# Varying a nanobody's interface with bacterial peptide deformylase

The target is a bacterial peptide deformylase: MPEEKILKIETGAENPILRKKCENIRKITPGIKKLIREMVKISLKKGIGLAANQIGKSLRLFVVTLPIGKEYYINTFINPEIIKTAREQIIDKEGCLSLPNFTAGIKRFNDLTLKYLDENERDKNLEASGLLARVIQHEMDHLNGILICDKQI

The starting binder is a nanobody (VHH): ELQLVESGGGLVQAGGSLTVSCAASGFPINYYVMGWSRQAPGKERELVAGIYSLNLTSYADTVKGRFTISRDNAKNTLYLQMNSLKPEDTAMYYCARFRYGMRTEPEVDYWGQGTQVTVSG

In silico complex, binder last:
Amino acid sequence: MPEEKILKIETGAENPILRKKCENIRKITPGIKKLIREMVKISLKKGIGLAANQIGKSLRLFVVTLPIGKEYYINTFINPEIIKTAREQIIDKEGCLSLPNFTAGIKRFNDLTLKYLDENERDKNLEASGLLARVIQHEMDHLNGILICDKQI
Amino acid sequence: ELQLVESGGGLVQAGGSLTVSCAASGFPINYYVMGWSRQAPGKERELVAGIYSLNLTSYADTVKGRFTISRDNAKNTLYLQMNSLKPEDTAMYYCARFRYGMRTEPEVDYWGQGTQVTVSG
Repeated sequence: MPEEKILKIETGAENPILRKKCENIRKITPGIKKLIREMVKISLKKGIGLAANQIGKSLRLFVVTLPIGKEYYINTFINPEIIKTAREQIIDKEGCLSLPNFTAGIKRFNDLTLKYLDENERDKNLEASGLLARVIQHEMDHLNGILICDKQI
Repeated sequence: ELQLVESGGGLVQAGGSLTVSCAASGFPINYYVMGWSRQAPGKERELVAGIYSLNLTSYADTVKGRFTISRDNAKNTLYLQMNSLKPEDTAMYYCARFRYGMRTEPEVDYWGQGTQVTVSG
């Protein structure tokens, strides 16, 4: 059997795939559900979040995989939209799988409310703070073609 | 300047309860994963409880069901409520701030000075 291709992480500040504004997902097909499973697998192995365009798919979709002790908080965000932010912003170090060996201080809102669809097309709202809010804003930027090198302080 | 100041330790009888607290300054605690570790005499530090995004929590098996971690973001203070205390809970209790960085496991990037809890009987 030939080896299956492993989905490649797109890299580079001038990579057009990373700079393109991603499109909303109109229907959650079996193909999208398969993509979500692959994104979770990659994120669990390599990071704490991953946007679909980081693996070459220009779709408004990201996943979060945060460690909680020996377990994980895992969630999928389809057609996400930040609908509220708090006033407080915090500067902290961020890295990015698409910018290897790059880290920078990035200012983010400490709290936000996110509207999104889950993989069963159900409408969801999430109030996030701290690290989760930072990861969400990082992944939202990816969907708009924005990288941390654009925001470094 | 970053500070973590623990308080509330003391002597308590077995079966009793005690709350220790950690006042943080220089950063908002709700931005970071926070936790409590303890070190008994002659033993290594062990993570006892952690509090994460969405107020998700984790506990060491030895304290699950007896200890509760919480935080008050307005007071910038982390708490550990300890119930049904046992002599083996005797330890110095440390507040910890965690950073994920580029790693899959968090690491402590700042420790407090500790507060002693002694359980007699």

The site combines nonpolar target residues, including Ile48, Ile68, Leu131 and Leu132, with charged ones such as Asp92, Lys93 and Asp111. At the start, the binder's CDR1 loop lies against target Ile90 and Gly130, CDR2 covers Ile68, Tyr73 and Leu132, and CDR3 reaches Pro67, Asp92, Gly95 and Leu131. Residues are numbered sequentially along each chain, without an antibody numbering scheme.

All structures and binding outcomes here come from computation rather than measurement. Each round makes one or two substitutions in the parent sequence, meaning the best design so far, and is judged against it.

## Around target Pro67 and Ile68

Round 1 makes L56E in CDR2, where Leu56 rests against target Ile68 and Tyr73. In the prediction, L56E appears highly detrimental to binding. The variant cannot be placed reliably on the target, but a likely cause is the cost of pushing a charged carboxylate against a nonpolar patch.

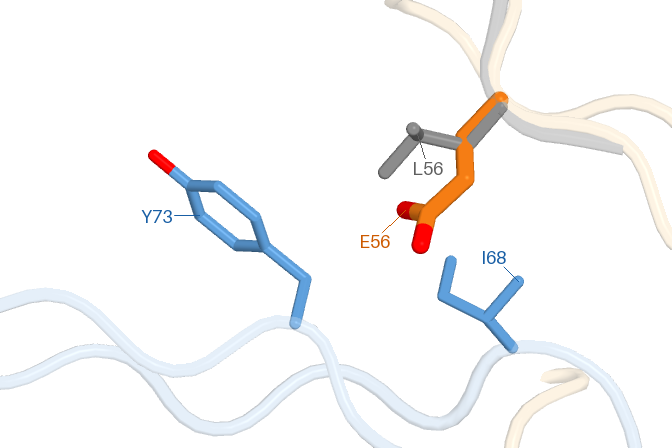
L56E laid onto the parent's pose near target Ile68 and Tyr73, with the old side chain gray, the new one orange and target residues blue. The close-ups each come from a single predicted structure, whose polar contacts are dashed; the text counts only contacts that most of the models share.

Round 2 tries P28L+Y52L. Pro28 in CDR1 touches target Ile90, while Tyr52 in CDR2 lies on target Ile68 and hydrogen-bonds to the backbone of Gly69. The binder bearing this pair is predicted to engage the target less tightly than the parent sequence does. Its pose is uncertain. A leucine side chain cannot supply tyrosine's hydrogen bond, which may matter, although either substitution could be responsible.

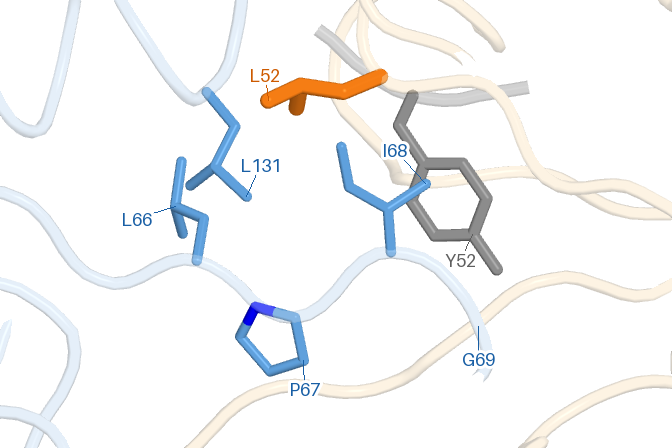
Y52L beside target Leu66, Pro67, Ile68, Gly69 and Leu131.

Round 3 tests V33P+Y100L. Val33 in CDR1 grazes target Leu131, and Tyr100 in CDR3 contacts target Pro67 and Leu131, with a hydrogen bond to the Pro67 backbone. The variant's computed affinity comes out far behind that of the parent sequence. No dependable pose emerges. Proline may distort the binder's backbone, and leucine lacks both the ring and the hydroxyl of tyrosine.

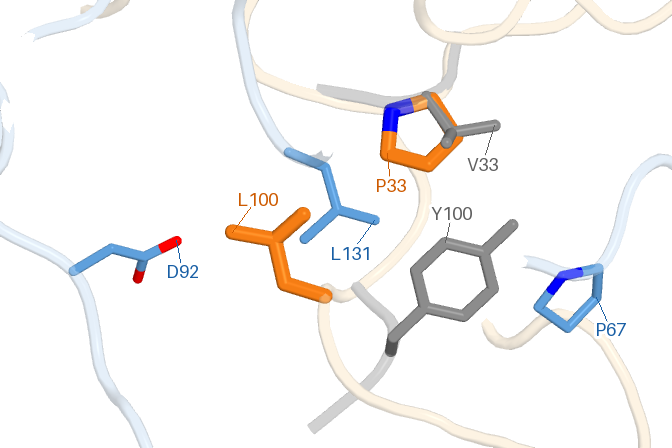
V33P+Y100L laid onto the parent's pose, with target Pro67, Asp92 and Leu131.

Round 4 changes that same tyrosine alone, with Y100D. The model says Y100D greatly weakens the interface, and it offers no trustworthy pose. A short, charged aspartate is probably a poor replacement for an aromatic ring against target Pro67 and Leu131.

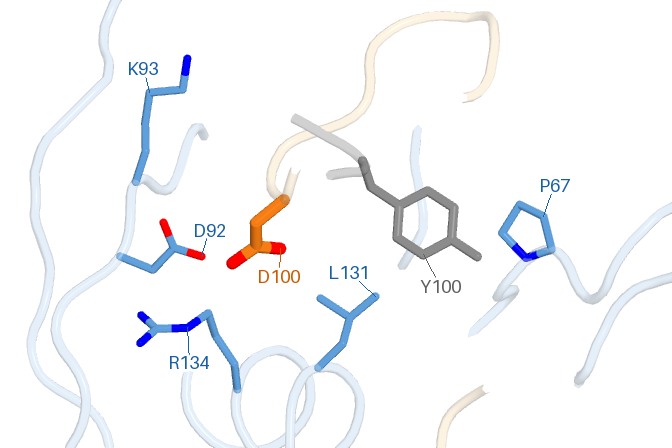
Y100D laid onto the parent's pose, with target Pro67, Asp92, Lys93, Leu131 and Arg134.

## CDR1 and the tip of CDR3

Round 5 makes N30R in CDR1, where Asn30 only brushes target Asn110, Asp111, Ser129 and Gly130. As modelled, N30R appears highly beneficial to binding. Arg30 forms a salt bridge with target Asp111, suggesting that a long, positive side chain suits this acidic spot. Contacts also appear elsewhere: binder Tyr31 meets target Ser129, binder Tyr32 meets target Ile90, and framework Asp61 pairs with target Lys70. N30R is carried forward.

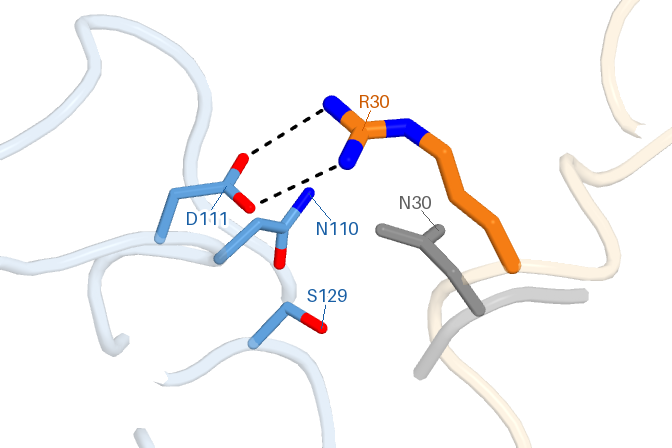
N30R beside target Asn110, Asp111 and Ser129.

Round 6 tries M102F+T104P in CDR3. In the current parent sequence, Met102 sits against target Ile48, Glu94, Val135 and His138, while Thr104 has no lasting contact. The binder bearing this pair is expected to engage the target more tightly than the parent sequence does. Phe102 keeps those neighbors and adds target Gly95 and Arg134, and Pro104 settles against target Lys46 and Gly47. Binder Arg99 shifts its packing from target Asp92 to Lys93, and binder Arg103 leaves target Leu97. Broader packing or a stiffer loop could explain the gain, and both substitutions are kept.

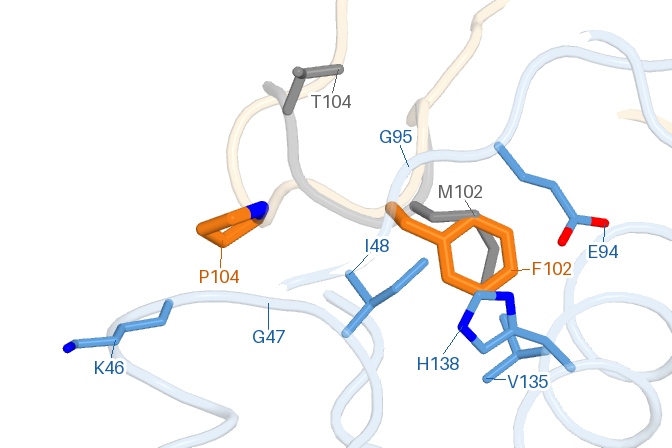
M102F+T104P among target Lys46, Gly47, Ile48, Glu94, Gly95, Val135 and His138.

Round 7 replaces the same two residues, with those contacts in place, through F102L+P104A. Set against the parent sequence, the variant's predicted affinity comes out behind. Leu102 holds only target Glu94, and Ala104 skims the surface. Thinner packing at either position is a plausible cause, even though binder Ser53 gains contact with target Leu132.

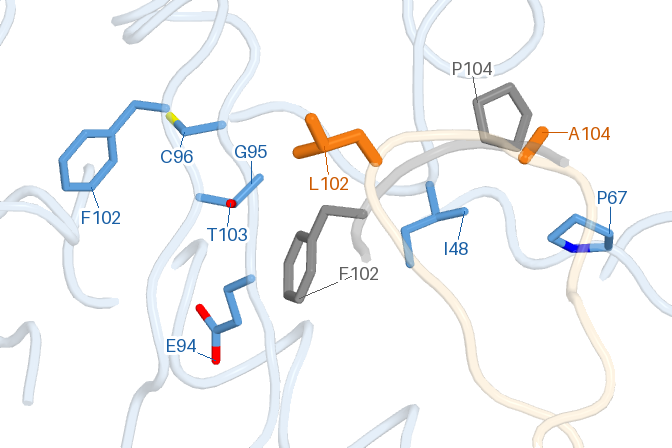
F102L+P104A near target Ile48, Pro67, Glu94, Gly95 and Cys96.

Round 8 makes I29L in CDR1, where Ile29 has no persistent contact with the target. The model says I29L leaves the interface intact. Leu29 makes no regular contact either, as fits a conservative swap away from the binding surface. The parent sequence keeps Ile29.

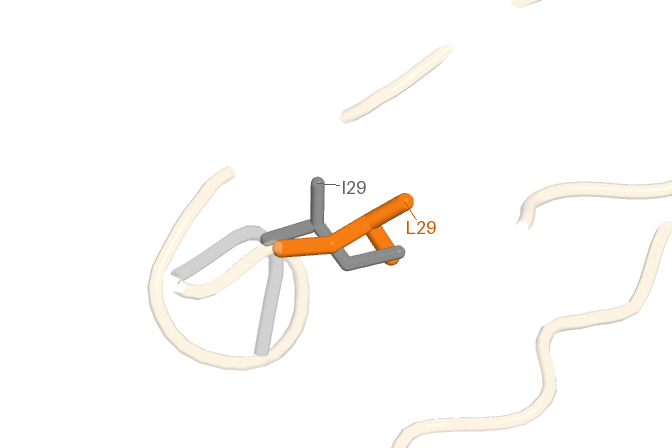
I29L, with no target residue near enough to be drawn.

Round 9 tests R103W in CDR3, where Arg103 lightly touches target Ile48. R103W appears detrimental to predicted binding. Trp103 reaches target Lys46 and Leu97, while binder Arg99 loses its packing against target Lys93. The bulky ring may disturb the loop, but the contacts alone do not explain the decline.

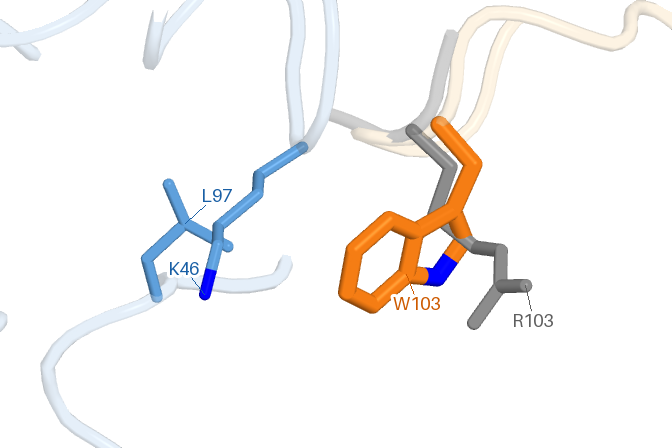
R103W beside target Lys46 and Leu97.

## Around target Ile90, Leu131 and Leu132

Round 10 tries S53T+Y100L. Ser53 in CDR2 hydrogen-bonds to the backbone of target Leu132, and binder Tyr100 now lies against target Ile48, Pro67 and Leu131. The binder bearing both is predicted to engage the target far less tightly than the parent sequence does. Thr53 touches Leu132 without the hydrogen bond. Leu100 keeps Leu131 but trades its other partners for packing and a backbone hydrogen bond with target Asp92. Binder Tyr32 and Arg99 also lose packing. Together with round 4, this points toward the missing tyrosine, though S53T may contribute.

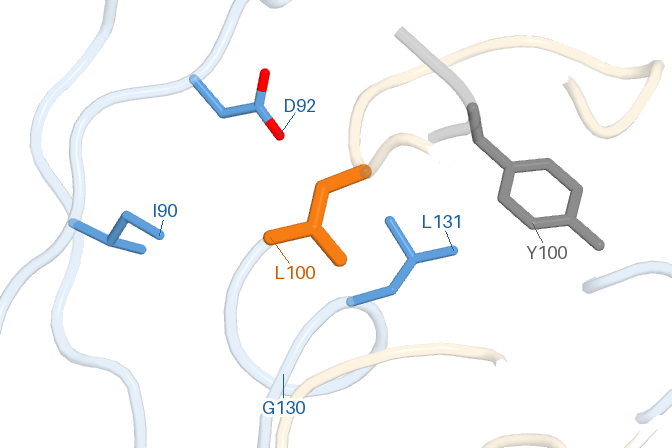
Y100L with the old binder laid onto the new pose, near target Ile90, Asp92, Gly130 and Leu131.

Round 11 makes P28S in CDR1, where Pro28 now only grazes target Ile90. The variant's computed affinity comes out about even with that of the parent sequence. Ser28 has no stable contact, so the proline's light touch probably adds little. Pro28 stays.

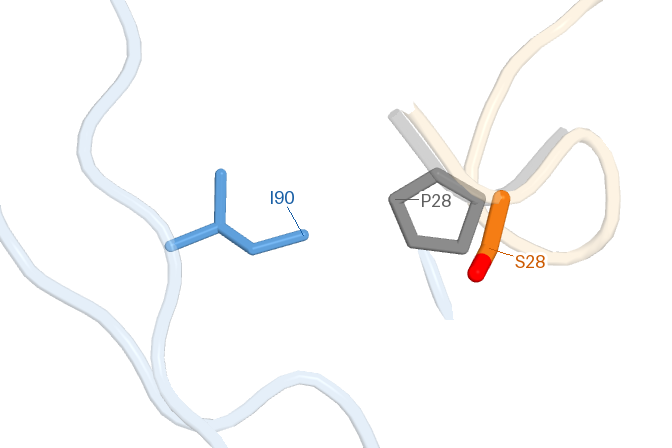
P28S near target Ile90.

Round 12 tests S53F+G101P. Binder Ser53 bonds to the backbone of target Leu132, and Gly101 in CDR3 shares a backbone hydrogen bond with target Gly95. The model says the pair leaves the interface about as strong as before. Both hydrogen bonds disappear, but Phe53 nestles among target Leu66, Ile68, Tyr73, Leu131 and Leu132, and Pro101 meets target Lys93. New packing may offset the lost bonds. Neither substitution is kept.

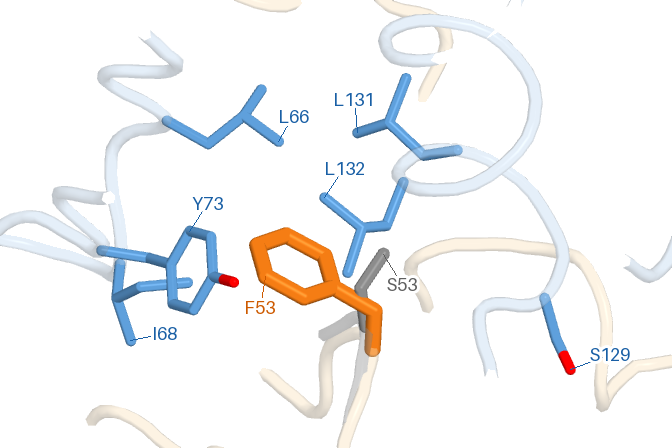
S53F among target Leu66, Ile68, Tyr73, Ser129, Leu131 and Leu132.

## The surface at target Glu94 and His138, and the outer contacts

Round 13 tries G101L+F102H. Binder Gly101 bonds to target Gly95, and binder Phe102 contacts target Ile48, Glu94, Gly95, Arg134, Val135 and His138. The pair appears inconsequential for predicted binding. Leu101 gives up the backbone bond and touches target Lys93. His102 retains Ile48, Glu94 and His138 and adds a hydrogen bond to His138, which may compensate. The parent sequence is unchanged.

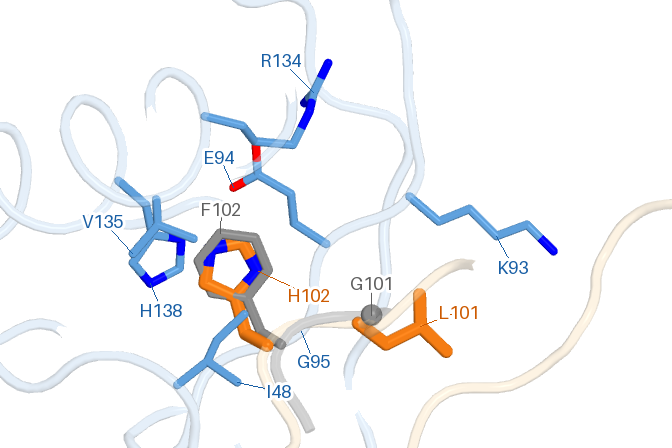
G101L+F102H near target Ile48, Lys93, Glu94, Gly95 and His138.

Round 14 makes Y31H+F102L, changing the same phenylalanine along with Tyr31 in CDR1. That tyrosine spans target Ile90, Asn110, Asp111, Ser129 and Gly130 and hydrogen-bonds to Asp111. This binder is expected to engage the target far less tightly than the parent sequence does. His31 keeps only Gly130 and Asn110, with a hydrogen bond to the latter, and binder Tyr32 loses target Ile90. Leu102 preserves all of phenylalanine's partners except Gly95. The contact losses fall mostly in CDR1, but F102L also features in round 7's decline, so the cause remains open.

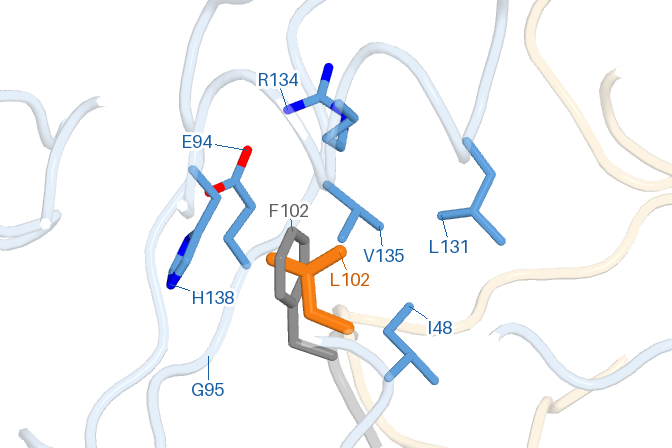
F102L among target Ile48, Glu94, Gly95, Leu131, Arg134, Val135 and His138.

Round 15 tests L56W+R99E. Binder Leu56 covers target Ile68 and Tyr73, while Arg99 in CDR3 forms a salt bridge with target Asp92 and lies against the like-charged Lys93. The variant's modelled affinity comes out far behind that of the parent sequence. Trp56 keeps leucine's partners and adds target Tyr72, whereas Glu99 loses steady contact. Repulsion from Asp92 is a reasonable explanation, as is crowding by the tryptophan.

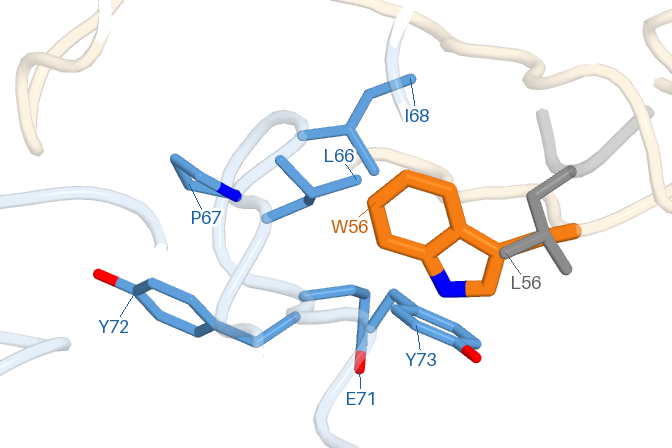
L56W beside target Leu66, Pro67, Ile68, Glu71, Tyr72 and Tyr73.

Round 16 tries R30H+F102G. Binder Arg30 pairs with target Asp111, and binder Phe102 occupies the surface around target Ile48 and His138. The model says the pair weakens the interface. His30 merely brushes target Ser129, and Gly102 makes only a backbone hydrogen bond with target Lys93. Binder Pro104 loses its packing and binder Tyr31 leaves target Gly130, although binder Ser53 gains packing with target Leu132. The missing salt bridge and the missing ring could each contribute.

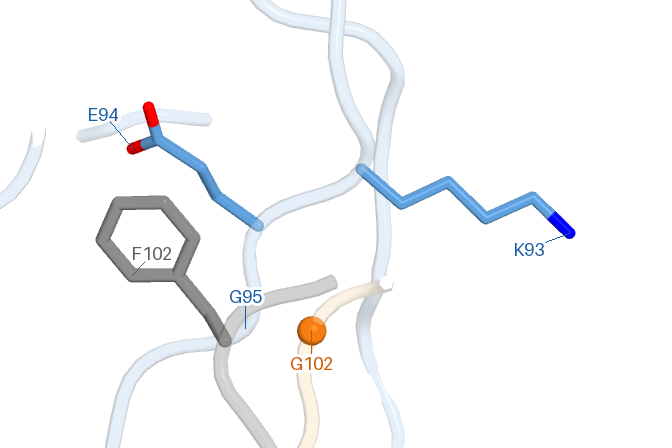
F102G with the old binder laid onto the new pose, near target Lys93, Glu94 and Gly95.

Round 17 makes Y31V+F102M. Binder Tyr31 has its broad contact and hydrogen bond around target Asp111, and binder Phe102 sits by target Ile48 and His138. In the prediction, the pair appears beneficial to binding. Val31 touches just target Asn110 and Gly130, Met102 keeps all of phenylalanine's partners except Arg134, and binder Pro28 settles back onto target Ile90. The contacts do not readily explain the gain, though a compact valine might let CDR1 seat better. Neither substitution is tested alone, and both are carried forward.

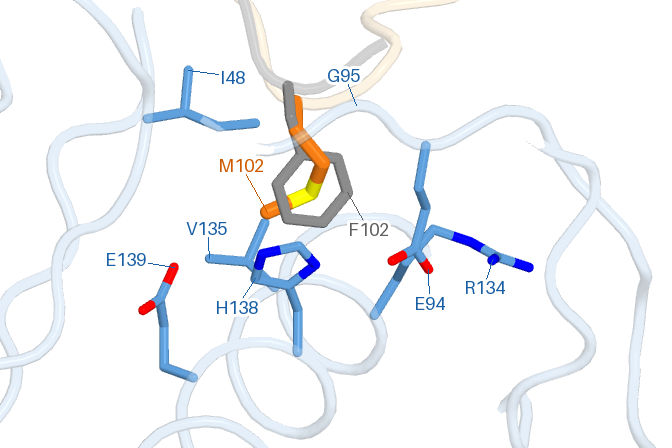
F102M among target Ile48, Glu94, Gly95, Arg134, Val135, His138 and Glu139.

Round 18 tests L56H in CDR2, where Leu56 still rests on target Ile68 and Tyr73. The binder bearing L56H is predicted to engage the target less tightly than the parent sequence does. His56 keeps Ile68 but loses Tyr73. As with glutamate, a more polar side chain seems less suited to this patch, and Leu56 stays.

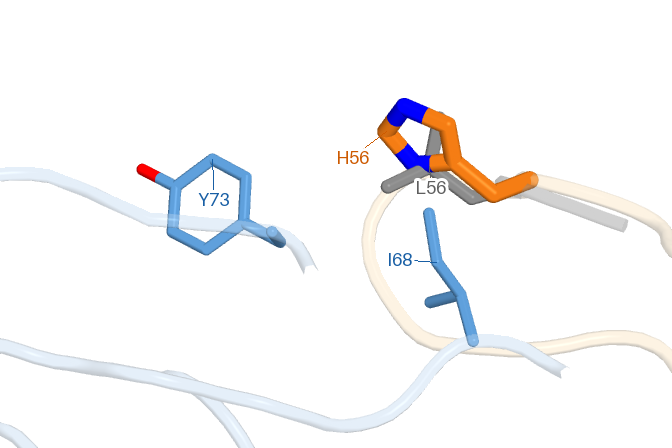
L56H beside target Ile68 and Tyr73.

## The whole interface

The best design is the one from round 17: ELQLVESGGGLVQAGGSLTVSCAASGFPIRVYVMGWSRQAPGKERELVAGIYSLNLTSYADTVKGRFTISRDNAKNTLYLQMNSLKPEDTAMYYCARFRYGMRPEPEVDYWGQGTQVTVSG

It differs from the start by N30R+Y31V+T104P, with position 102 back at methionine. Its predicted binding is far better than the starting binder's, and its interface is modelled with confidence.

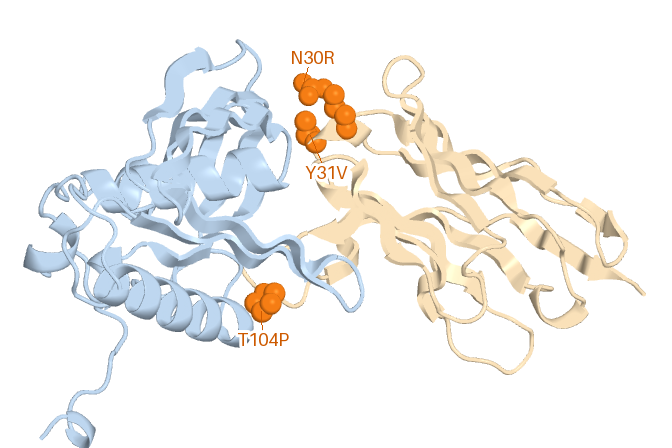
The final complex, with the target pale blue, the binder pale orange and side chains that differ from the start as orange spheres.

In CDR1, the predictions favor a long, positive side chain at position 30. Arginine there gives the only gain traced to a single substitution, and in the final complex it pairs with target Glu88 and Asp111. A compact valine serves at 31 when accompanied by Met102, while positions 28 and 29 tolerate serine and leucine, respectively.

In CDR2, they favor a medium-sized nonpolar residue at 56, with leucine covering target Ile68 and Tyr73. Binder Tyr52 and Ser53 supply hydrogen bonds to the target backbone, although nonpolar packing may be an alternative at 53.

In CDR3, they favor tyrosine at 100 against target Pro67 and Leu131. Paired substitutions also support, less directly, arginine at 99, methionine or phenylalanine at 102 against target Ile48, Val135 and His138, and proline at 104 beside target Lys46 and Gly47.

The predictions argue against acidic residues at binder positions 56 and 100, histidine at 56 and tryptophan at 103. Combinations that reverse the charge at 99, put leucine at 100, or put leucine or glycine at 102 also fare poorly.